# Side-chain replacements in a minibinder against a YdhG-like protein

The surface covered by this 79-residue minibinder consists mainly of strands, their neighbouring loops and a stretch near the target's N terminus. The target is a YdhG-like domain-containing protein from the Terrabacteria group.

Target sequence: MSTKQPAMSPSDQPVTEVLDRATGPRRAEADELLAMFGEVSGAPPVVWAGRIIGFGEYRYRYESGRTGLSPRLAFAPGSTKHTIYLPEHFAERWPDLLSQLGPHDASKVCLYLKRLTGVDRGVLRELLERTLAETPSTTS

Starting binder sequence: GIEELFQFLKKNRDKLSKKELKEILKKFFKENIENYEKEEFKHFFRDVAMLMFALSFLDEVEEELEKEYDKYLEFLKYQ

Co-folded model of the target and the binder:
Amino acid sequence: MSTKQPAMSPSDQPVTEVLDRATGPRRAEADELLAMFGEVSGAPPVVWAGRIIGFGEYRYRYESGRTGLSPRLAFAPGSTKHTIYLPEHFAERWPDLLSQLGPHDASKVCLYLKRLTGVDRGVLRELLERTLAETPSTTS
Amino acid sequence: GIEELFQFLKKNRDKLSKKELKEILKKFFKENIENYEKEEFKHFFRDVAMLMFALSFLDEVEEELEKEYDKYLEFLKYQ
């Protein structure tokens, strides 16, 4: 019997396999992000879609009646940068926080950190808190 | 939906050009724009970005993905 899990669902893949995608000094930085995300969310780390470390679960409903599921907080360590998933247009919504954050790049939904050097951890934590506020846990 | 998109792209990743990938995303957004409640669309876009990252496509399609998001914002103005 074949069991299929949607890509946007928690998996049992070892978190260390995803952390190990960070190389050199980023590997220890990935451990730091893992700890920070866990502390802020109060949730265990879980691998999503084979490459993303997610914390918590947020469920939403389409007009069709289908539901969607995503992690409340998520990041992906990498060999050249860390990718952190934040609410849409976060950089335009929170320019004061980003001006204080330290070195970064941003898309509409991704915060990219090449290194954590110079990154203000308090500001980063605040960004995560605001993300949680927009991804509340859904209980059945 | 998004899971069907992911599985299709995962199965066909070695067969798709950058141009074909962008056209698939444009079609996907066009077909789904009306299916999302306004409150939930902000997470839908993030989920798509996560899945494109997981398939190692995000760098190639990020500009197109953001264009599709802007079209959705224009759609919301007229509801």

All structures and outcomes here are computed, so they are plausible expectations that no experiment has checked. Each mutant is made from and compared with the baseline, the best design so far, which is initially the starting binder.

1. What does Tyr69Glu, in the binder's fourth helix, do? Predicted affinity decreases sharply. The tyrosine rests against target loop residues His89 and Lys108, whereas the glutamate mutant cannot be placed reliably on the target. An acid might seem a good partner for lysine, but it probably cannot replace the broad packing surface of a ring.

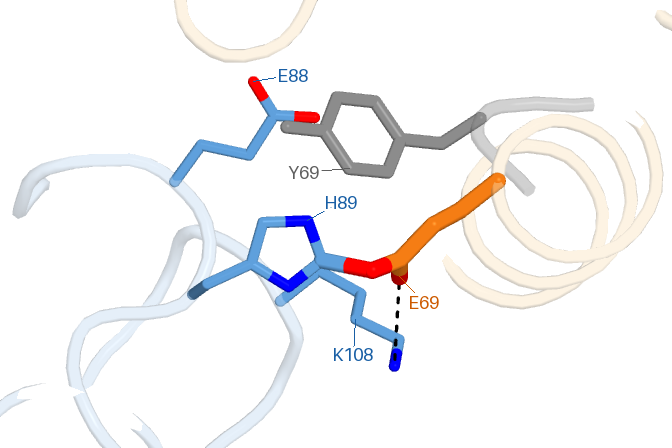
Tyr69Glu is shown with the old side chain in gray, the new one in orange, and target Glu88, His89 and Lys108 in blue. These views use one predicted model apiece and draw its polar contacts as dashes; only those that persist from model to model count as bonds in the text.

2. How does a positive charge at the same position, Tyr69Arg, fare? This too brings a large decrease in predicted affinity, with no dependable binding arrangement. Since both charges do poorly, the likely common cause is loss of the aromatic ring against target His89 and Lys108. The baseline keeps Tyr69.

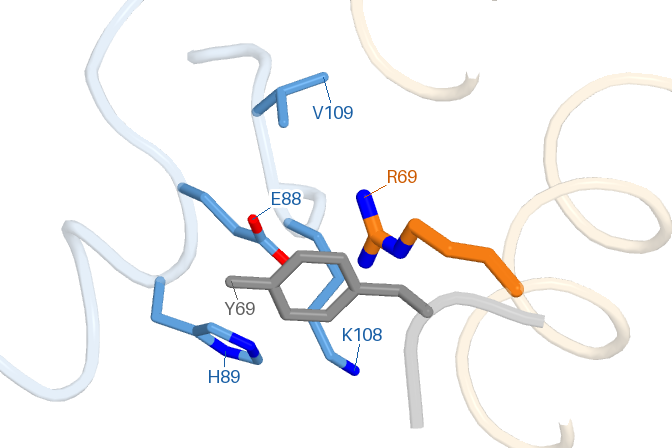
Tyr69Arg is shown with target Glu88, His89, Lys108 and Val109.

3. What follows from Glu62Phe, also in the fourth helix? Predicted affinity decreases. The glutamate lies against target Ser107 and Tyr112 and hydrogen-bonds to both, while phenylalanine, whose side chain cannot make those bonds, finds no lasting partner. Elsewhere, binder Arg46 gains a hydrogen bond to target Ser70, but binder Tyr69 loses its packing with target His89.

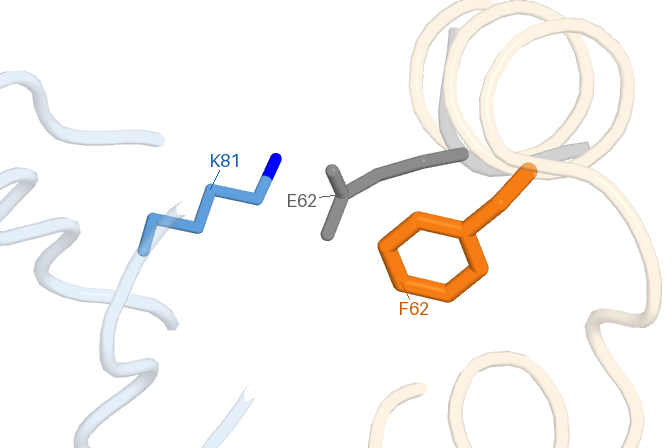
Glu62Phe appears near target Lys81, with the old binder laid onto the new pose.

4. What if the replacement is Glu62Asp? Predicted affinity decreases greatly, and the binder's placement becomes uncertain. Aspartate keeps the charge but is one methylene shorter. Taken with the phenylalanine mutant, this suggests that the position needs a hydrogen-bonding group with enough reach to meet target Ser107 and Tyr112. Glu62 stays.

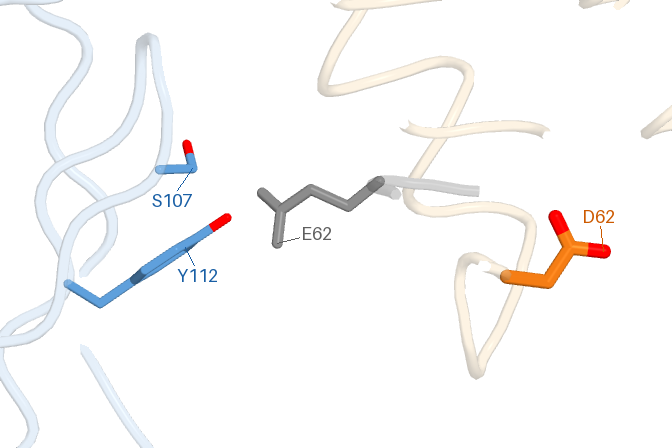
Glu62Asp is laid onto the earlier design's pose beside target Ser107 and Tyr112.

5. How does the binder respond to His43Asp in its third helix? There is a steep decrease in predicted affinity. Histidine nestles against Tyr58 and Tyr60 on a target strand, and the mutant yields no trustworthy complex. A small, charged carboxylate is presumably a poor substitute for a flat ring beside these aromatic residues.

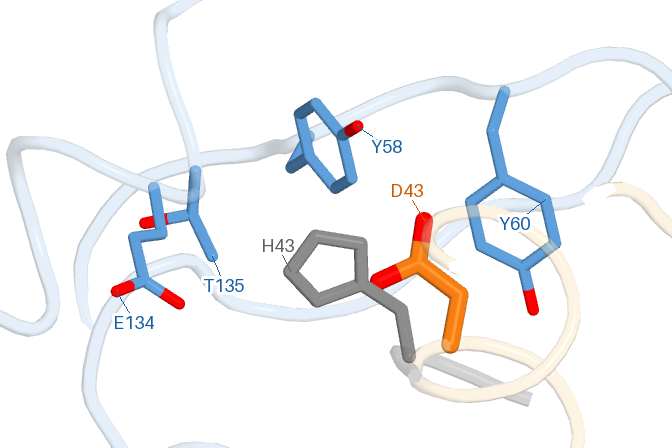
His43Asp is laid onto the earlier design's pose with target Tyr58, Tyr60, Glu134 and Thr135.

6. What is the effect of Asn35Lys in the binder's second helix? Predicted affinity increases, and this mutant becomes the baseline. Asparagine has no persistent target contact, and lysine only grazes target Tyr62 and Glu63. Other changes occur elsewhere: binder Glu37 no longer sits near the like-charged target Glu63, binder Arg46 and Asp47 gain hydrogen bonds to target Ser70, and Asp47 settles against target Tyr60. The benefit may come from better local charge balance and a closer fit of the third helix.

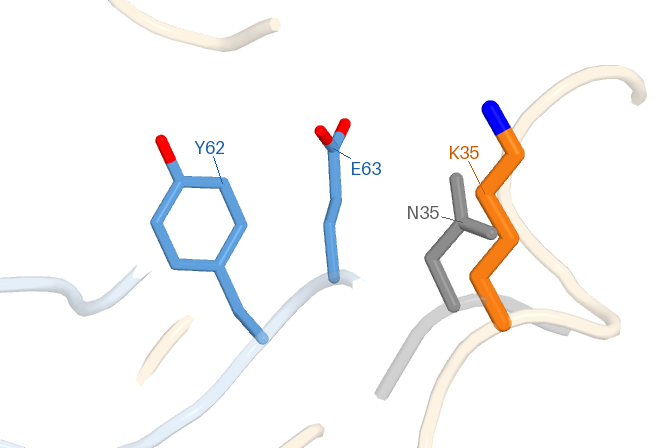
Asn35Lys is shown with target Tyr62 and Glu63.

7. With Lys35 carried forward, what does Phe44Arg do in the third helix? It causes a large decrease in predicted affinity. In the baseline, the phenylalanine leans on target Tyr62; with arginine, no clear binding position emerges. Exchanging a hydrophobic ring for a flexible, charged chain probably sacrifices that aromatic packing and may also disturb the binder's own fold.

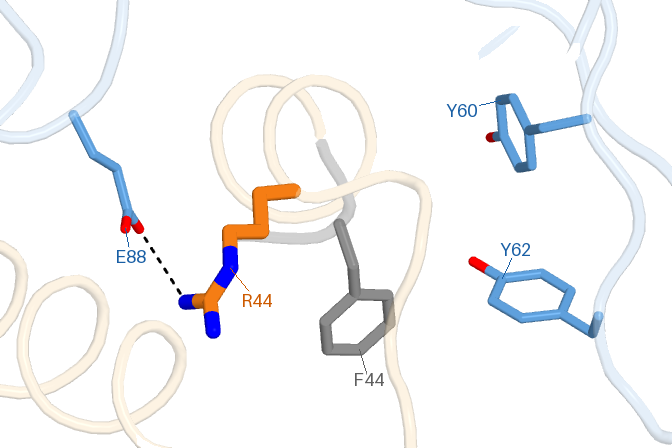
Phe44Arg is shown with target Tyr60, Tyr62 and Glu88.

8. How does Leu58Ile, in the fourth helix, compare with the baseline? Predicted affinity is about the same, so Leu58 stays. Leucine just brushes target Cys110 and Tyr112, and isoleucine brushes only Tyr112. A hydrogen bond also appears between the backbones of binder Lys35 and target Glu63. Such light contact at position 58 seems to leave little to choose between the isomers.

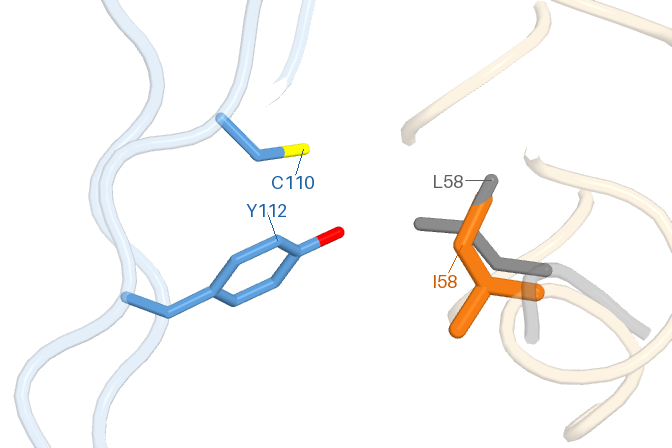
Leu58Ile appears beside target Cys110 and Tyr112.

9. What happens when Asp47Asn removes a charge from the third helix? Predicted affinity holds roughly steady, and the replacement is not adopted. Both residues fit against target Met8 and Tyr60 and hydrogen-bond to target Tyr60 and Ser70. Asparagine adds a bond to the backbone of target Leu69, while the backbone of binder Phe53 loses its bond to target Arg51. Size and hydrogen bonding appear to matter more here than charge.

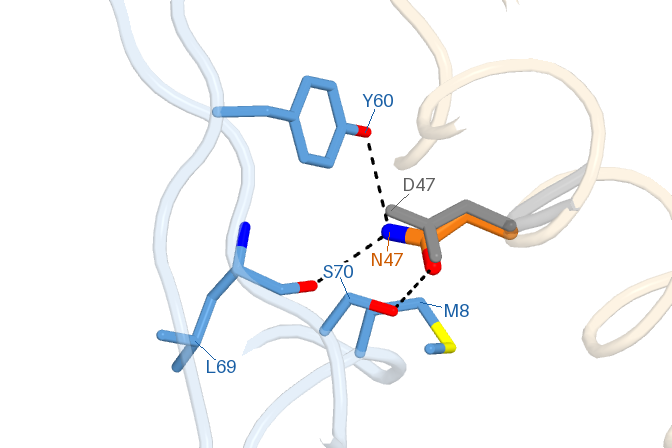
Asp47Asn is shown among target Met8, Tyr60, Leu69 and Ser70.

10. What does His43Asp do in the baseline that carries Lys35? Predicted affinity again decreases sharply. Here the histidine hydrogen-bonds to target Tyr58 as well as lying against Tyr58 and Tyr60, and the mutant has no well-defined place on the target. The same outcome in both backgrounds supports a role for the histidine ring.

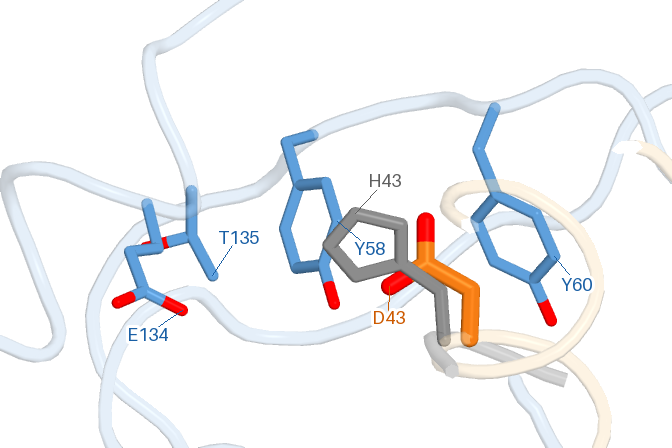
His43Asp is overlaid on the earlier design's pose near target Tyr58, Tyr60, Glu134 and Thr135.

11. What comes of Glu66Phe in the fourth helix? The decrease in predicted affinity is large. Phenylalanine preserves the packing with target Ser107 and Lys108 but loses the hydrogen bond to the Lys108 backbone, which may leave a polar group unsatisfied. Among other shifts, binder Lys42 switches its salt bridge from target Glu134 to Glu88, and binder Glu37 is again near the like-charged target Glu63, so the cost need not be wholly local.

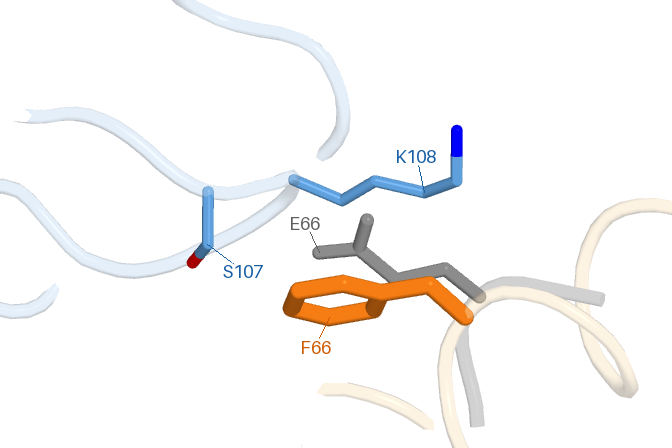
Glu66Phe is shown with target Ser107 and Lys108.

12. How does Phe53Pro, late in the third helix, turn out? Predicted affinity decreases. Phenylalanine lies against target Arg51 and Ala76, with its backbone hydrogen-bonded to Arg51. In the mutant the binder shifts, and proline instead meets target Thr83 and makes a backbone hydrogen bond to target Tyr112. Binder Lys10 and Arg13 pick up target Ala49, while binder Tyr36 and Glu40 let go of target Tyr62 and Arg61, respectively. Either the missing aromatic ring or proline's constraint on the helix could be responsible.

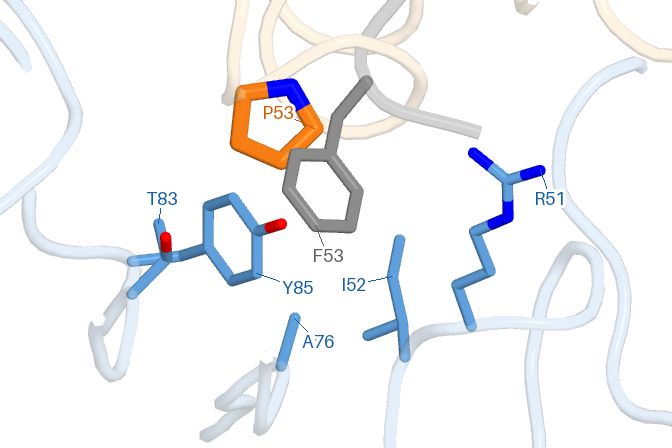
Phe53Pro is shown with target Arg51, Ile52, Ala76, Thr83 and Tyr85.

13. What is the result of Glu62Asp with Lys35 present? Once more, predicted affinity decreases greatly. The baseline glutamate still packs and hydrogen-bonds with target Ser107 and Tyr112, while the shorter acid gives no reliable arrangement to inspect. Insufficient reach remains a reasonable explanation.

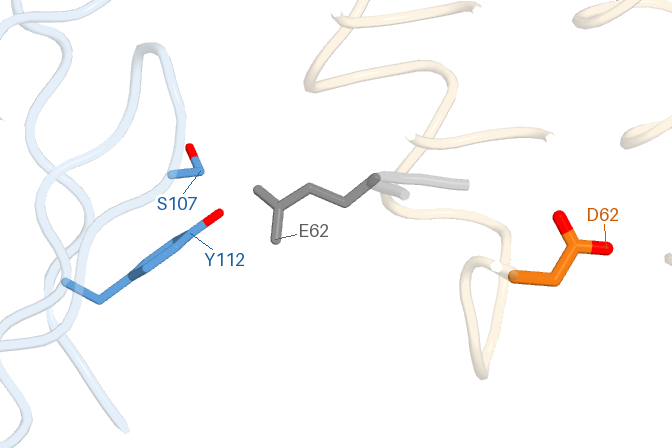
Glu62Asp is overlaid on the earlier design's pose with target Ser107 and Tyr112.

14. What does the charge reversal Asp70Lys do in the fourth helix? It decreases predicted affinity. Aspartate forms a salt bridge with target Lys108, whereas the new lysine makes no sustained target contact. Losing that charge pair is the simplest explanation, though other contacts also disappear, including the salt bridge from binder Lys42 to target Glu134.

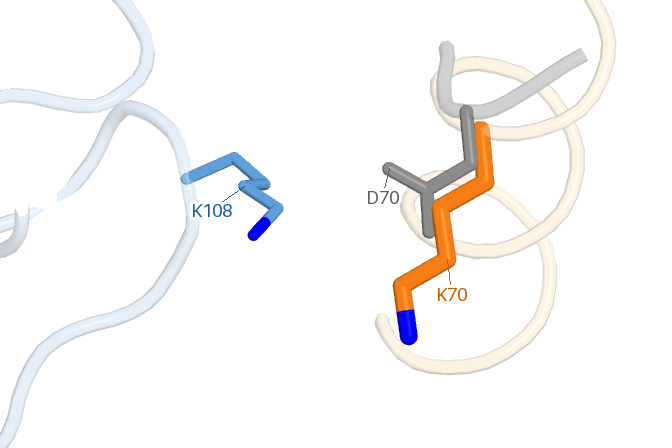
Asp70Lys appears with target Lys108.

15. How does Leu51Glu in the third helix fare? Predicted affinity decreases steeply. Leucine sits against Ala7 and Met8 near the target's N terminus, and with glutamate the binding geometry is left in doubt. Those nonpolar side chains probably offer a carboxylate nothing in return for the water it would shed.

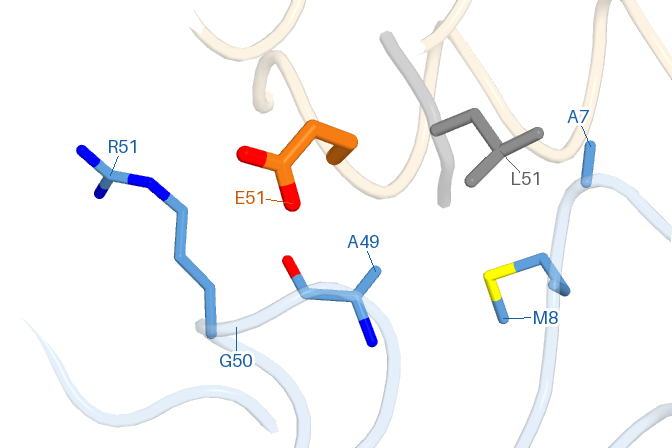
Leu51Glu is shown with target Ala7, Met8, Ala49, Gly50 and Arg51.

16. What about Leu51Ile at the same position? Predicted affinity is essentially unchanged, and the baseline keeps leucine. Isoleucine retains the contact with target Met8 but not Ala7, and binder Phe53 gains packing with target Ile52. Together, the replacements at position 51 suggest that hydrophobic character matters more than exact branching.

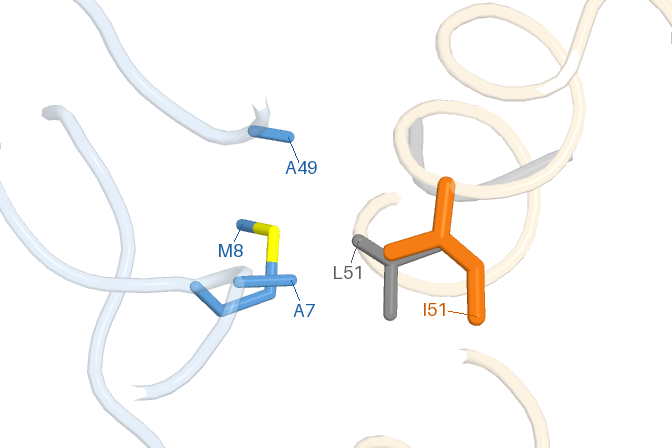
Leu51Ile is shown with target Ala7, Met8 and Ala49.

17. What is the effect of Ala54Ile in the third helix? A large decrease in predicted affinity follows. Alanine touches target Ala49; isoleucine keeps that contact, reaches target Arg51 and Ile52, and adds a backbone hydrogen bond to Arg51. These local gains do not explain the outcome. Farther away, binder Glu40, Lys42 and Tyr69 lose interactions with target Arg61, Glu134 and Glu88, respectively, so the extra bulk may unsettle the rest of the interface.

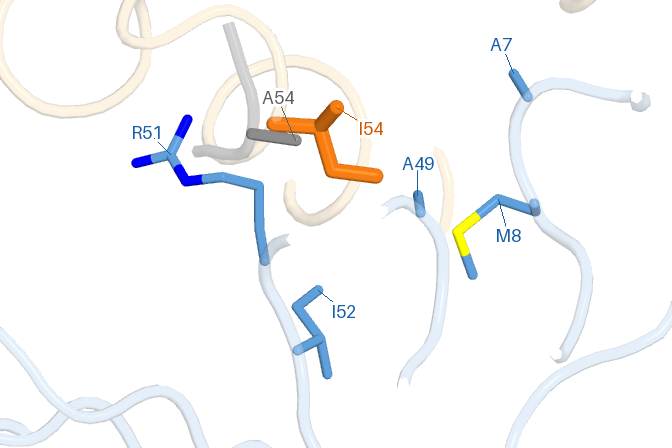
Ala54Ile is shown with target Ala7, Met8, Ala49, Arg51 and Ile52.

18. What does Ala49Val, in the binder's third helix, do? Predicted affinity increases, making this mutant the baseline. The binder's alanine scarcely reaches target Tyr85 and Val109, whereas valine packs against Val109. Binder Glu66 loses its packing with target Ser107, but the modestly larger hydrophobic side chain at position 49 plausibly outweighs this by filling spare room.

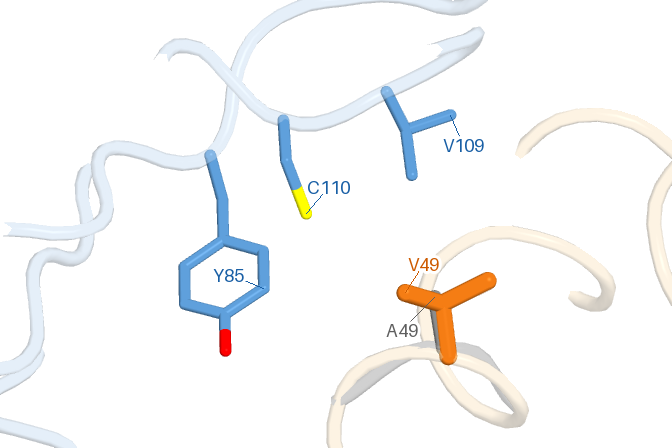
Ala49Val is shown with target Tyr85, Val109 and Cys110.

The best design overall carries Asn35Lys and Ala49Val. Its predicted affinity is far higher than that of the starting binder, and its interface is modelled with confidence.

Final binder sequence: GIEELFQFLKKNRDKLSKKELKEILKKFFKENIEKYEKEEFKHFFRDVVMLMFALSFLDEVEEELEKEYDKYLEFLKYQ

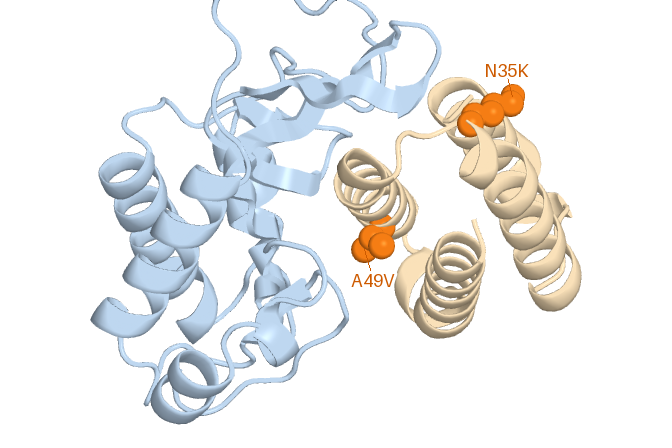
The whole final complex shows the target in pale blue and the binder in pale orange, with the side chains changed by Asn35Lys and Ala49Val as orange spheres.

Against this target, the predictions favor an interface carried mainly by the binder's third and fourth helices. In the third, they favor rings at His43 and Phe44 beside the target's strand tyrosines, valine at 49 against target Val109, leucine or isoleucine at 51 against target Met8, phenylalanine at 53 and a small residue at 54. Position 47 accepts either aspartate or asparagine as a compact hydrogen-bonding partner. Binder Met50 also packs into this surface, although no mutant tests it.

In the fourth helix, the predictions favor glutamate at 62 for target Ser107 and Tyr112, with a hydrogen-bonding glutamate at 66, an aromatic ring at 69 and an acid at 70 gathered around target Lys108. In the second, they favor lysine at 35 near target Glu63. They argue against trading interface rings or Leu51 for charged residues, shortening Glu62, replacing Glu62 or Glu66 with phenylalanine, reversing the charge at 70, and introducing proline at 53 or bulk at 54.